# An antibody Fv against a Lactiplantibacillus transcription regulator

The surface this binder covers is mostly helical, edged by loops and a short stretch of strand, with arginines and tyrosines set among small hydrophobic side chains. It belongs to a transcription regulator of a multidrug-efflux transporter from Lactiplantibacillus plantarum, and the sequence may represent just one domain.

Target: MTTDFSIGQLAQLFDIPVATLRYYDEIGLLTPARVNPHSHYRYYGTPQFERLSTIKYLRALGLPLATIADFLRPVNCPS

Starting heavy and light variable domains: VH: QVQLQQWGAGLLKPSETLSLTCGVYGESSSDLEISWVRQPPGKRLEWIGEIDDEGYTYYHPSLKSRVTISLDMSKNQFSLNLTSVTAADTAVYFCARLGDYRSSDRAPWGQGTLVTVSS VL: DIQMTQSPSFVSASVGDRVTITCRASQGDIYSVAWYQQKPGKAPKLVIYATSKLQSGVPSRFSGSGSGTEFTLTISSLQPEDFATYYCQHDFDLVSFGQGTKLEIK

This is the structural model for those sequences.
Amino acid sequence: MTTDFSIGQLAQLFDIPVATLRYYDEIGLLTPARVNPHSHYRYYGTPQFERLSTIKYLRALGLPLATIADFLRPVNCPS
Amino acid sequence: QVQLQQWGAGLLKPSETLSLTCGVYGESSSDLEISWVRQPPGKRLEWIGEIDDEGYTYYHPSLKSRVTISLDMSKNQFSLNLTSVTAADTAVYFCARLGDYRSSDRAPWGQGTLVTVSS
Amino acid sequence: DIQMTQSPSFVSASVGDRVTITCRASQGDIYSVAWYQQKPGKAPKLVIYATSKLQSGVPSRFSGSGSGTEFTLTISSLQPEDFATYYCQHDFDLVSFGQGTKLEIK
Repeated sequence: MTTDFSIGQLAQLFDIPVATLRYYDEIGLLTPARVNPHSHYRYYGTPQFERLSTIKYLRALGLPLATIADFLRPVNCPS
Repeated sequence: QVQLQQWGAGLLKPSETLSLTCGVYGESSSDLEISWVRQPPGKRLEWIGEIDDEGYTYYHPSLKSRVTISLDMSKNQFSLNLTSVTAADTAVYFCARLGDYRSSDRAPWGQGTLVTVSS
Repeated sequence: DIQMTQSPSFVSASVGDRVTITCRASQGDIYSVAWYQQKPGKAPKLVIYATSKLQSGVPSRFSGSGSGTEFTLTISSLQPEDFATYYCQHDFDLVSFGQGTKLEIK
């Protein structure tokens, strides 16, 4: 199915560098929905678009990523 | 595994266009994202921009008006064009894959090309 | 704009010494850095990525640590092949490199 977006497609859609999206994955702020286990290529799904839009909006307001990460932390995430 | 080799003209006059090519060799089943980075003599490394294997690009804002990075998919070759060069563009230019949290063994750099802009 | 400033700019050391190089961010946030080694006339070589992870093929005498605004590269017992210039790098919004630290033999 083509509901998955490559990291490049997501980057272009949101006008964000691929390097920035890889960085968001590295720090756990926005992790890919699927990672190819052989090539390690990152794919994102449409459910993640609201989270990325929120990150972009809060960044435009001048908030540091650390603050944004705290704000977006899941509230009821069972272990 | 993945190896990068680069070529292009190294001597330019002001106002000319810098044009370099980076060929990608080795295993072809992986994602290919290439950055171009330059280093003026005795100065720090400066990131120019990036392109992925689907042709999506992002450029450093200070160079965006003059830079084009492109992909020839049939040859696995990436190109850098920088228009309207001045002496400030004199540098060694590298194509590179930068480090990635998920792909640590895939950070090759090209051998570098000295580009000199003289008047 | 996040600036990364390295210190010291220059280190003179002997084989066997422990050397620490520091990279500071201009303001607080969650950062992750990479460290590169560059010898004259050569391309940079990745040593540490994701702050503390050792790149494949790099000797274990290299280590990285840090958080917040301060990150370090440490070489626990300097070898002759370690004399080079070292750069920190981040890719927060844009890829950016520190100004470099030149490590020379005393």

All structures and binding effects here are computed, not measured. Numbering runs sequentially along each chain rather than following an antibody scheme. Binder residues are labelled heavy or light, and unlabelled residues belong to the target. Each candidate is built on the current lead and compared with it, beginning with the starting design.

## Light CDR-L1 and the heavy loops

Were the binder to take on light p.Asp29Glu, the predicted result would be a loss of binding. In CDR-L1, light Asp29 hydrogen bonds to the backbone of Ala66. Glutamate keeps the charge and adds a carbon, but the candidate has no reliable pose, so the contacts cannot tell us why it suffers. The starting design stays.

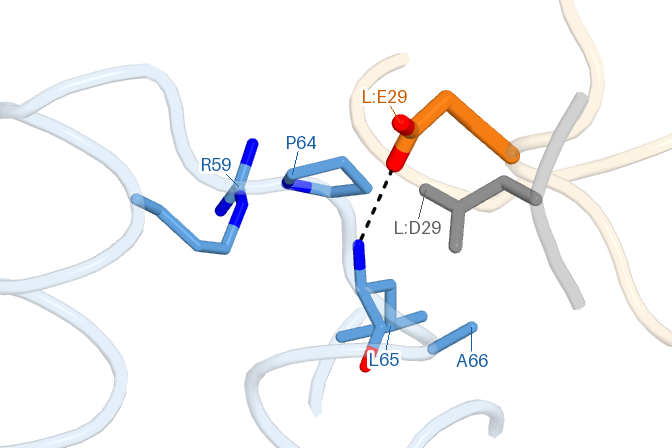
Light p.Asp29Glu near Arg59, Pro64, Leu65 and Ala66, with the old side chain gray, the new one orange and target residues blue. Throughout, dashed lines are the polar contacts of just the one model drawn; only those that persist from model to model count as bonds in the text.

With heavy p.Asp31Glu, light p.Ser32Pro and light p.Asp91Ser, the modelled interface is likely better than the starting one. In CDR-H1, heavy Asp31 only rests against Tyr41, while the longer glutamate also forms salt bridges with Arg22 and Arg42 and bonds to the Arg42 backbone. Light Pro32 trades the serine's hydrogen bonds for packing against Tyr23, and light Ser91 removes a negative charge near Glu26. Any of these could help, and all three enter the current lead.

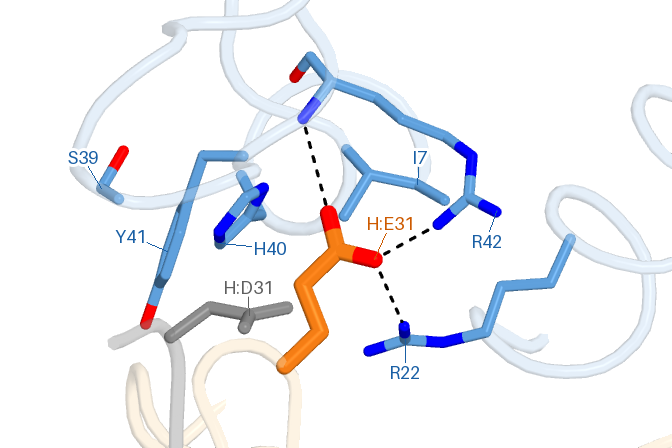
Heavy p.Asp31Glu with Ile7, Arg22, Tyr41 and Arg42.

Once heavy p.Ser30Gly, heavy p.Asp52Ser, heavy p.Tyr58Met and light p.Leu94Asn are introduced, the predicted interaction strengthens. Heavy Met58, in CDR-H2, covers Asp15, Ile16 and Pro17 as the tyrosine did. Heavy position 52 gives up its contact with Val18, and the new glycine, serine and asparagine only graze the target. Nearby, heavy Tyr56 gains a hydrogen bond to Gln9 and heavy Glu31 reaches Ile7, so the benefit may be indirect. All four swaps carry forward.

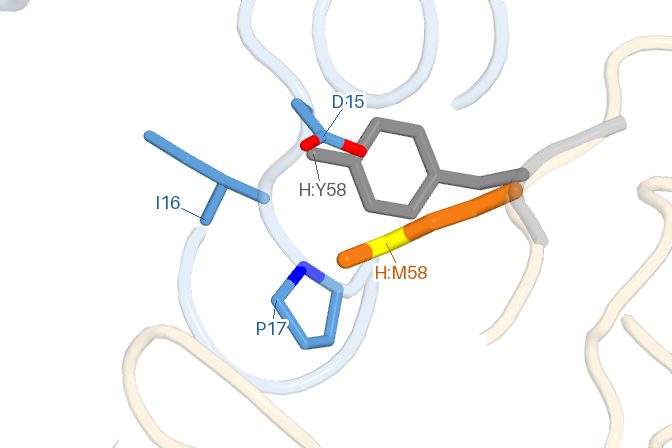
Heavy p.Tyr58Met beside Asp15, Ile16 and Pro17, with the old binder laid onto the new pose.

## Around the target's Thr20, Arg22 and Tyr23

Were the binder to adopt light p.Gly28Glu, light p.Asp29Arg, light p.Tyr31Arg and light p.Phe92Gly, a large loss of binding would be expected. In CDR-L3, light Phe92 lies against Thr20, Tyr23, Tyr24, Arg59 and Leu65, a patch that glycine leaves mostly bare. Light Arg29 loses the aspartate's contacts with Arg59 and Pro64, and light Glu28 stays peripheral. Light Arg31 bonds to Thr20, apparently too little compensation. The lead is unchanged.

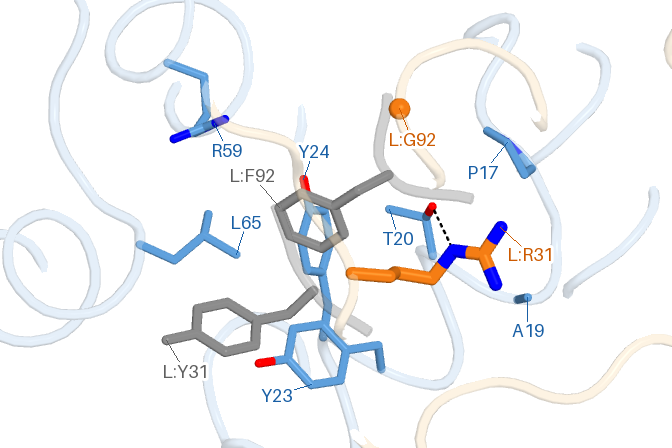
Light p.Phe92Gly and light p.Tyr31Arg among Thr20, Tyr23, Tyr24, Arg59 and Leu65.

For heavy p.Tyr56Gln, light p.Gly28Asn, light p.Tyr31Arg and light p.Ser91Arg, the computed interface is likely far worse than the current lead's. Heavy Gln56 shifts toward Ala11 and Val18, abandoning Gly8 and the hydrogen bond to Gln9. Light Arg91 touches Ala19 but loses a backbone bond to Thr20. Light Arg31 stays against Tyr23, and light Asn28 merely brushes Pro64. The blame cannot be apportioned, and none is kept.

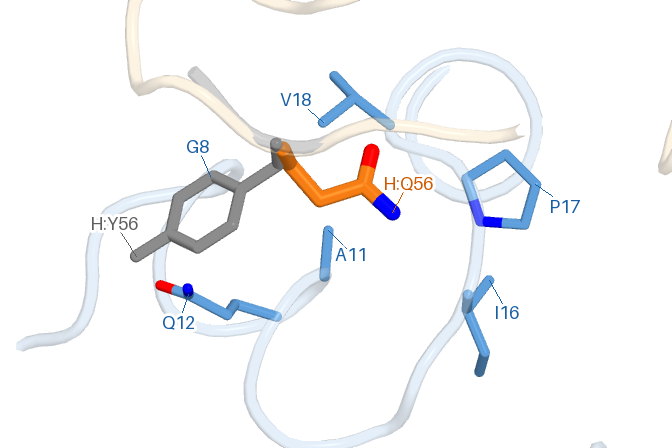
Heavy p.Tyr56Gln near Gly8, Ala11, Gln12 and Val18, with the old binder laid onto the new pose.

Once heavy p.Glu31Gln, heavy p.Leu32Phe, light p.Ser91Gly and light p.Val95Met go in, the modelled interaction weakens sharply. Glutamine has glutamate's length without its charge, and heavy Gln31 keeps only the Tyr41 contact. The missing salt bridges are a plausible cause, although light Gly91 also lets go of Thr20 and light Met95 leaves Pro17. Heavy position 32 hardly meets the target either way. The lead holds.

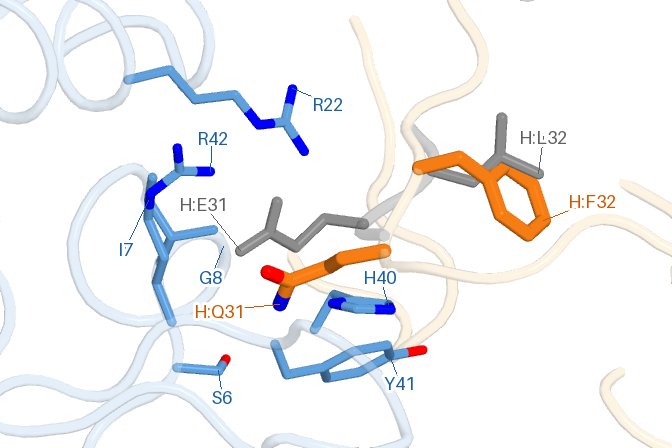
Heavy p.Glu31Gln and heavy p.Leu32Phe near Ile7, Arg22, Tyr41 and Arg42.

Were heavy p.Glu33Tyr, heavy p.Thr57Pro, light p.Tyr31Leu and light p.Asn94Thr made together, predicted binding would fall steeply. Heavy Tyr33 adds contact with Ile7 and Gly8 but forfeits a salt bridge to Arg22. Heavy Pro57 lacks the hydroxyl that bonded to Gln12. Light Leu31 still meets Tyr23 and light Thr94 remains marginal, while light Asp93 loses Thr20 and Arg59. Extra packing seems a poor trade for these polar links, and the candidate is dropped.

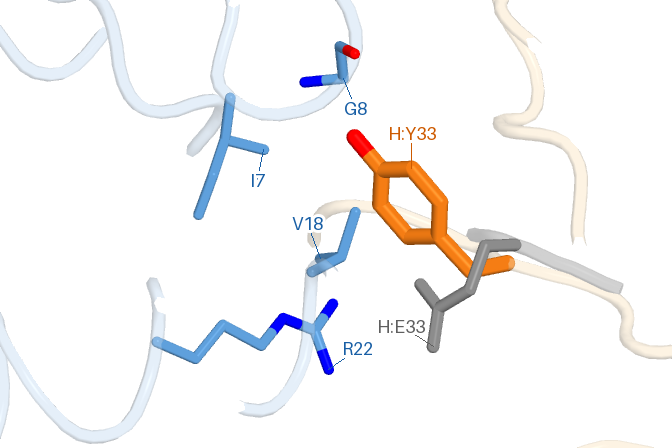
Heavy p.Glu33Tyr with Ile7, Gly8, Val18 and Arg22.

With heavy p.Glu31Pro, heavy p.Tyr101Lys and light p.Val95Thr, the predicted interface is likely much poorer than the current lead's. Heavy Pro31 sits against His40 and Tyr41 but cannot pair with the arginines. In CDR-H3, heavy Tyr101 lies against Arg22 and Glu26 and bonds to Arg42, whereas lysine makes little contact and brings positive charge near Arg22. Light Thr95 slips off Pro17. Nothing carries forward.

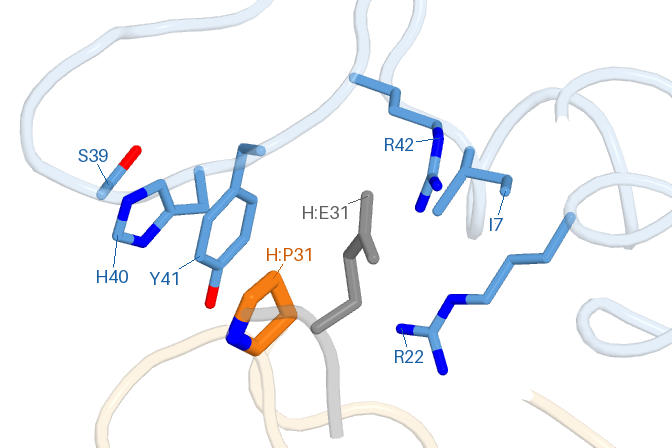
Heavy p.Glu31Pro beside Arg22, His40, Tyr41 and Arg42.

## CDR-L3 and its neighbours

Once heavy p.Glu50Gly, heavy p.Ser52Ala, light p.Asp93Asn and light p.Asn94Thr are introduced, the computed interaction weakens greatly. In the lead, heavy Glu50 bonds to the Val18 backbone and light Asp93 pairs with Arg59, while the other two positions are peripheral. Removing those carboxylates may be costly, but without a dependable pose this remains a guess. The lead stays.

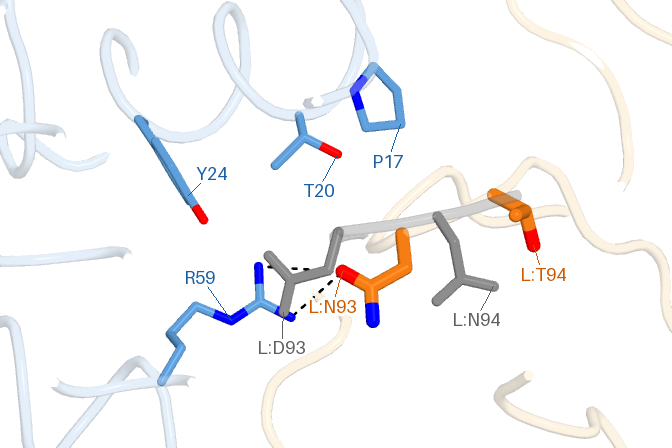
Light p.Asp93Asn and light p.Asn94Thr near Pro17, Thr20, Tyr24 and Arg59.

Were the binder to take on light p.Ser91Leu alone, predicted binding would be about the same. The backbone bond to Thr20 gives way to hydrophobic contact with Ala19. Light Asp29 gains a salt bridge to Arg59 while light Phe92 loses Tyr24 and Leu65, so gains and losses may cancel. The lead keeps its serine.

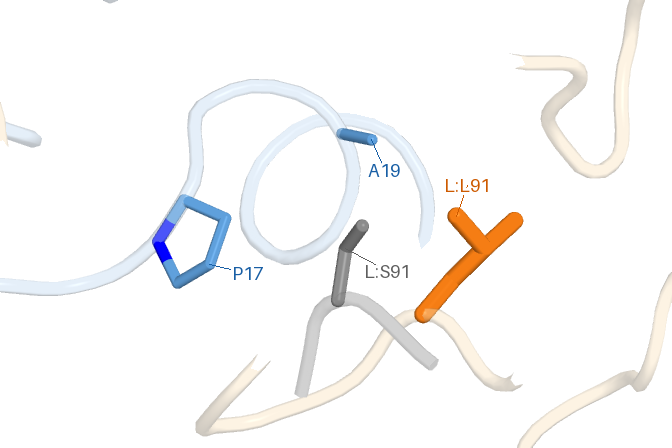
Light p.Ser91Leu next to Pro17 and Ala19.

For light p.Ile30Leu, light p.Tyr31Leu and light p.Asn94Leu, the modelled interface is likely worse than the current lead's. Light Tyr31 rests against Tyr23, which its replacement only skims here. The other two leucines add little to positions that were scarcely engaged, and light Asp93 loses its backbone bond to Thr20. These swaps are set aside.

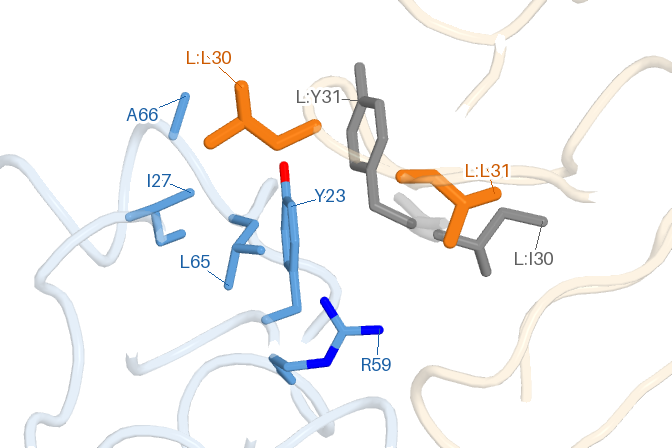
Light p.Tyr31Leu and light p.Ile30Leu near Tyr23 and Leu65.

## CDR-H1, CDR-H3 and CDR-H2

Once heavy p.Gly30Asp, heavy p.Glu33Thr and heavy p.Tyr101His are in place, the predicted interaction weakens. Heavy Thr33 keeps Val18 but loses the salt bridge to Arg22, while heavy Asp30 makes a new one. Heavy His101 lies along Arg22, Tyr23 and Glu26, exchanging a bond to Arg42 for one to the Arg22 backbone. These trades do not clearly explain the decline, and the lead stands.

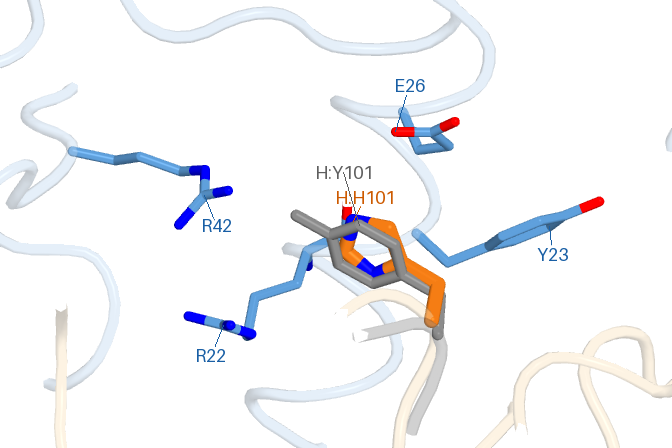
Heavy p.Tyr101His with Arg22, Tyr23, Glu26 and Arg42.

Were the binder to take on heavy p.Tyr56Leu, the expected result would be a large loss of binding. Leucine still covers Gly8, Gln9 and Gln12 but cannot hydrogen bond to Gln9, and backbone links to Val18 and Thr20 disappear elsewhere. Since this swap comes alone, it suggests that the site needs the tyrosine's ring, its hydroxyl or both. Tyrosine stays.

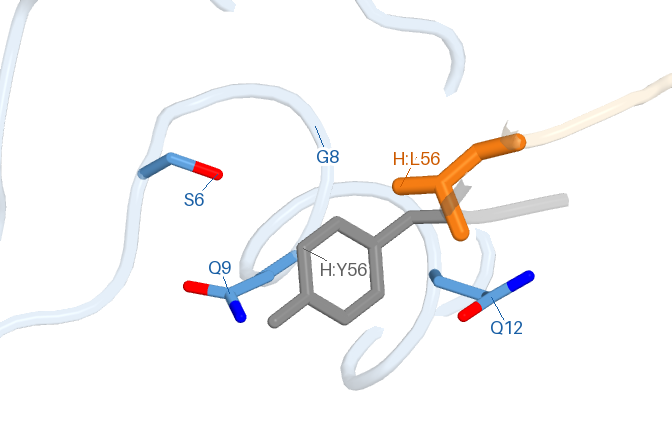
Heavy p.Tyr56Leu against Gly8, Gln9 and Gln12.

## The light chain against Tyr23

With light p.Phe92Ile, the computed interface is likely better than the current lead's. Isoleucine keeps Thr20 and Tyr23 while releasing Tyr24, Arg59 and Leu65, and neighbouring light Asp93 now nestles against Arg59. The contact area alone does not explain this. A compact hydrophobic side chain may fit more comfortably than the ring while still filling space that glycine left empty. This becomes the current lead.

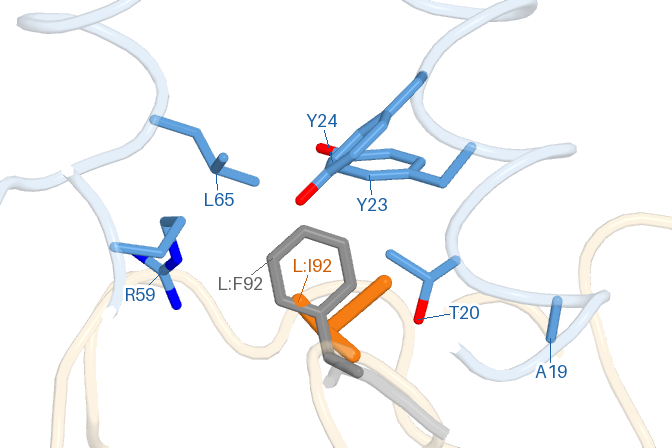
Light p.Phe92Ile among Thr20, Tyr23, Tyr24, Arg59 and Leu65.

Once light p.Pro32Ala is introduced, the modelled interaction weakens. Both residues touch Tyr23, and other CDR-L1 residues even gain contacts, but light Ile92 loses Thr20. Proline's rigid ring may hold the light loops in a useful arrangement, and it is retained.

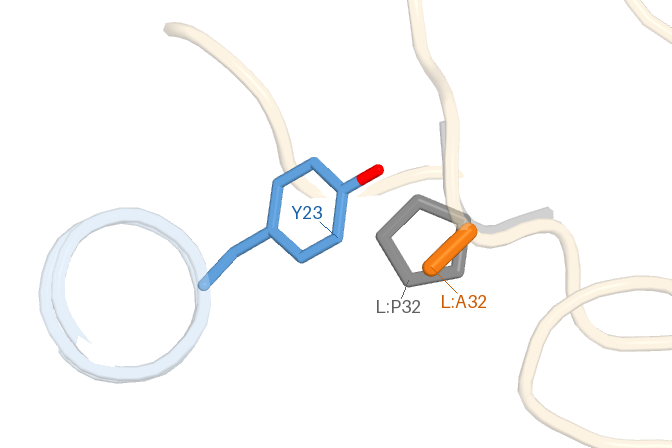
Light p.Pro32Ala beside Tyr23.

## The heavy chain against Arg22 and Arg42

Were heavy p.Glu31Gly, heavy p.Tyr56Arg and heavy p.Tyr101Phe combined, predicted binding would drop sharply. Heavy Gly31 keeps only a backbone bond to Arg22. Heavy Arg56 covers the same residues as tyrosine but, like glutamine and leucine, misses the bond to Gln9. Heavy Phe101 preserves the Tyr23 and Glu26 contacts, making it the least obvious suspect. The lead is unchanged.

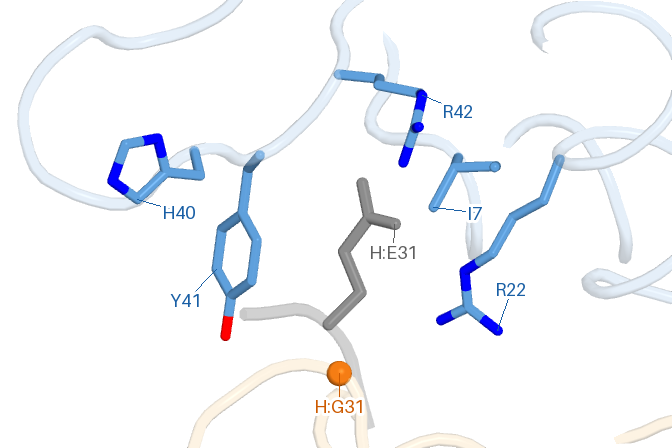
Heavy p.Glu31Gly near Ile7, Arg22, Tyr41 and Arg42.

For heavy p.Gly30Ser, heavy p.Glu31Asp and heavy p.Met58Tyr, all returns to starting residues, the predicted interface is likely worse than the current lead's. Heavy Ser30 stays marginal, and heavy Tyr58 covers the same patch as methionine. The conspicuous change is heavy Asp31, which has the charge yet only brushes Arg22, suggesting that reach matters too. None is kept.

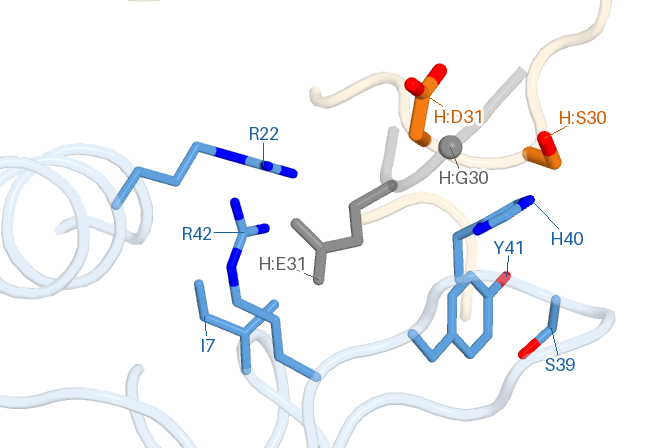
Heavy p.Glu31Asp and heavy p.Gly30Ser near Arg22, Ser39, Tyr41 and Arg42.

Once heavy p.Glu31Asp, heavy p.Tyr101Ile, light p.Pro32Gly and light p.Val95Ile are introduced, the computed interaction weakens greatly. Here heavy Asp31 keeps most of glutamate's contacts, including Arg42, but again lacks the salt bridge to Arg22. Heavy Ile101 loses Tyr23, and flexible light Gly32 replaces packing against that ring with a backbone bond. Light Ile95 adds Ala19. Thinner coverage of Tyr23 may contribute, and the lead holds.

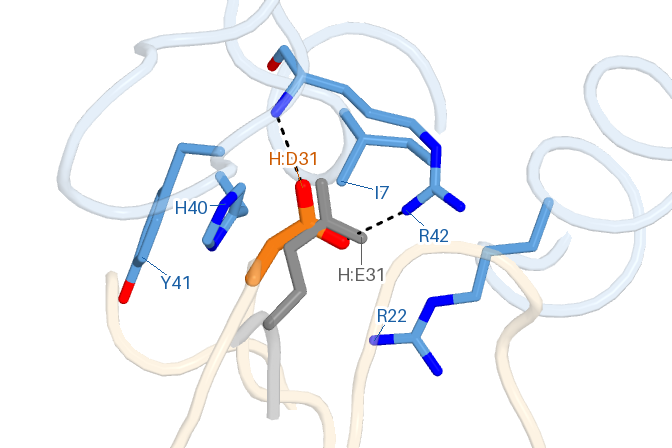
Heavy p.Glu31Asp with Ile7, Arg22, Tyr41 and Arg42.

## What this target wants

The best design overall is the lead completed by light p.Phe92Ile. It also carries heavy Gly30, Glu31, Ser52 and Met58, and light Pro32, Ser91 and Asn94. Its interface is confidently modelled, and its predicted binding is far better than the starting design's.

Final sequences: VH: QVQLQQWGAGLLKPSETLSLTCGVYGESSGELEISWVRQPPGKRLEWIGEISDEGYTMYHPSLKSRVTISLDMSKNQFSLNLTSVTAADTAVYFCARLGDYRSSDRAPWGQGTLVTVSS VL: DIQMTQSPSFVSASVGDRVTITCRASQGDIYPVAWYQQKPGKAPKLVIYATSKLQSGVPSRFSGSGSGTEFTLTISSLQPEDFATYYCQHSIDNVSFGQGTKLEIK

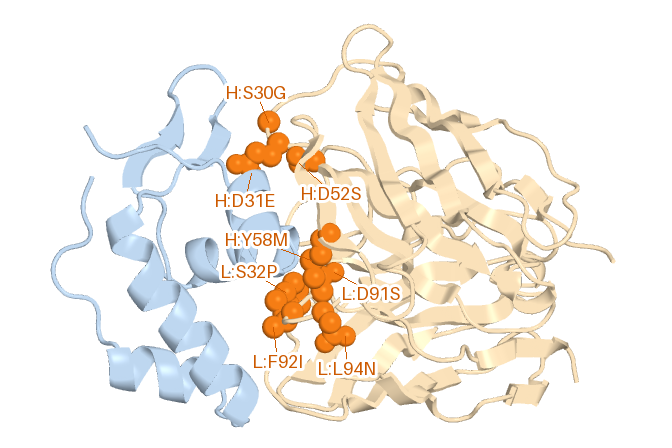
The whole final complex, with the target pale blue, the binder pale orange and side chains that differ from the start as orange spheres.

The predictions favor acidic side chains facing the target's arginines. Heavy Glu31 spans Arg22 and Arg42, heavy Glu33 and heavy Asp100 also pair with Arg22, and light Asp93 meets Arg59. Every candidate that shortens or neutralises heavy Glu31 fares worse, though always alongside other swaps.

The clearest preferences come from single swaps: tyrosine over leucine at heavy 56 beside Gln9, isoleucine over phenylalanine at light 92 against Thr20 and Tyr23, and proline over alanine at light 32. Light 91 accepts serine or leucine. With less certainty, the predictions favor keeping heavy Tyr101 and light Tyr31 against Tyr23, and light Val95 against Pro17.

They argue against removing the interface carboxylates, stripping packing side chains down to glycine, or adding positive charge facing this arginine-bearing surface. Lengthening light Asp29 to glutamate is also disfavored, at least in the starting design.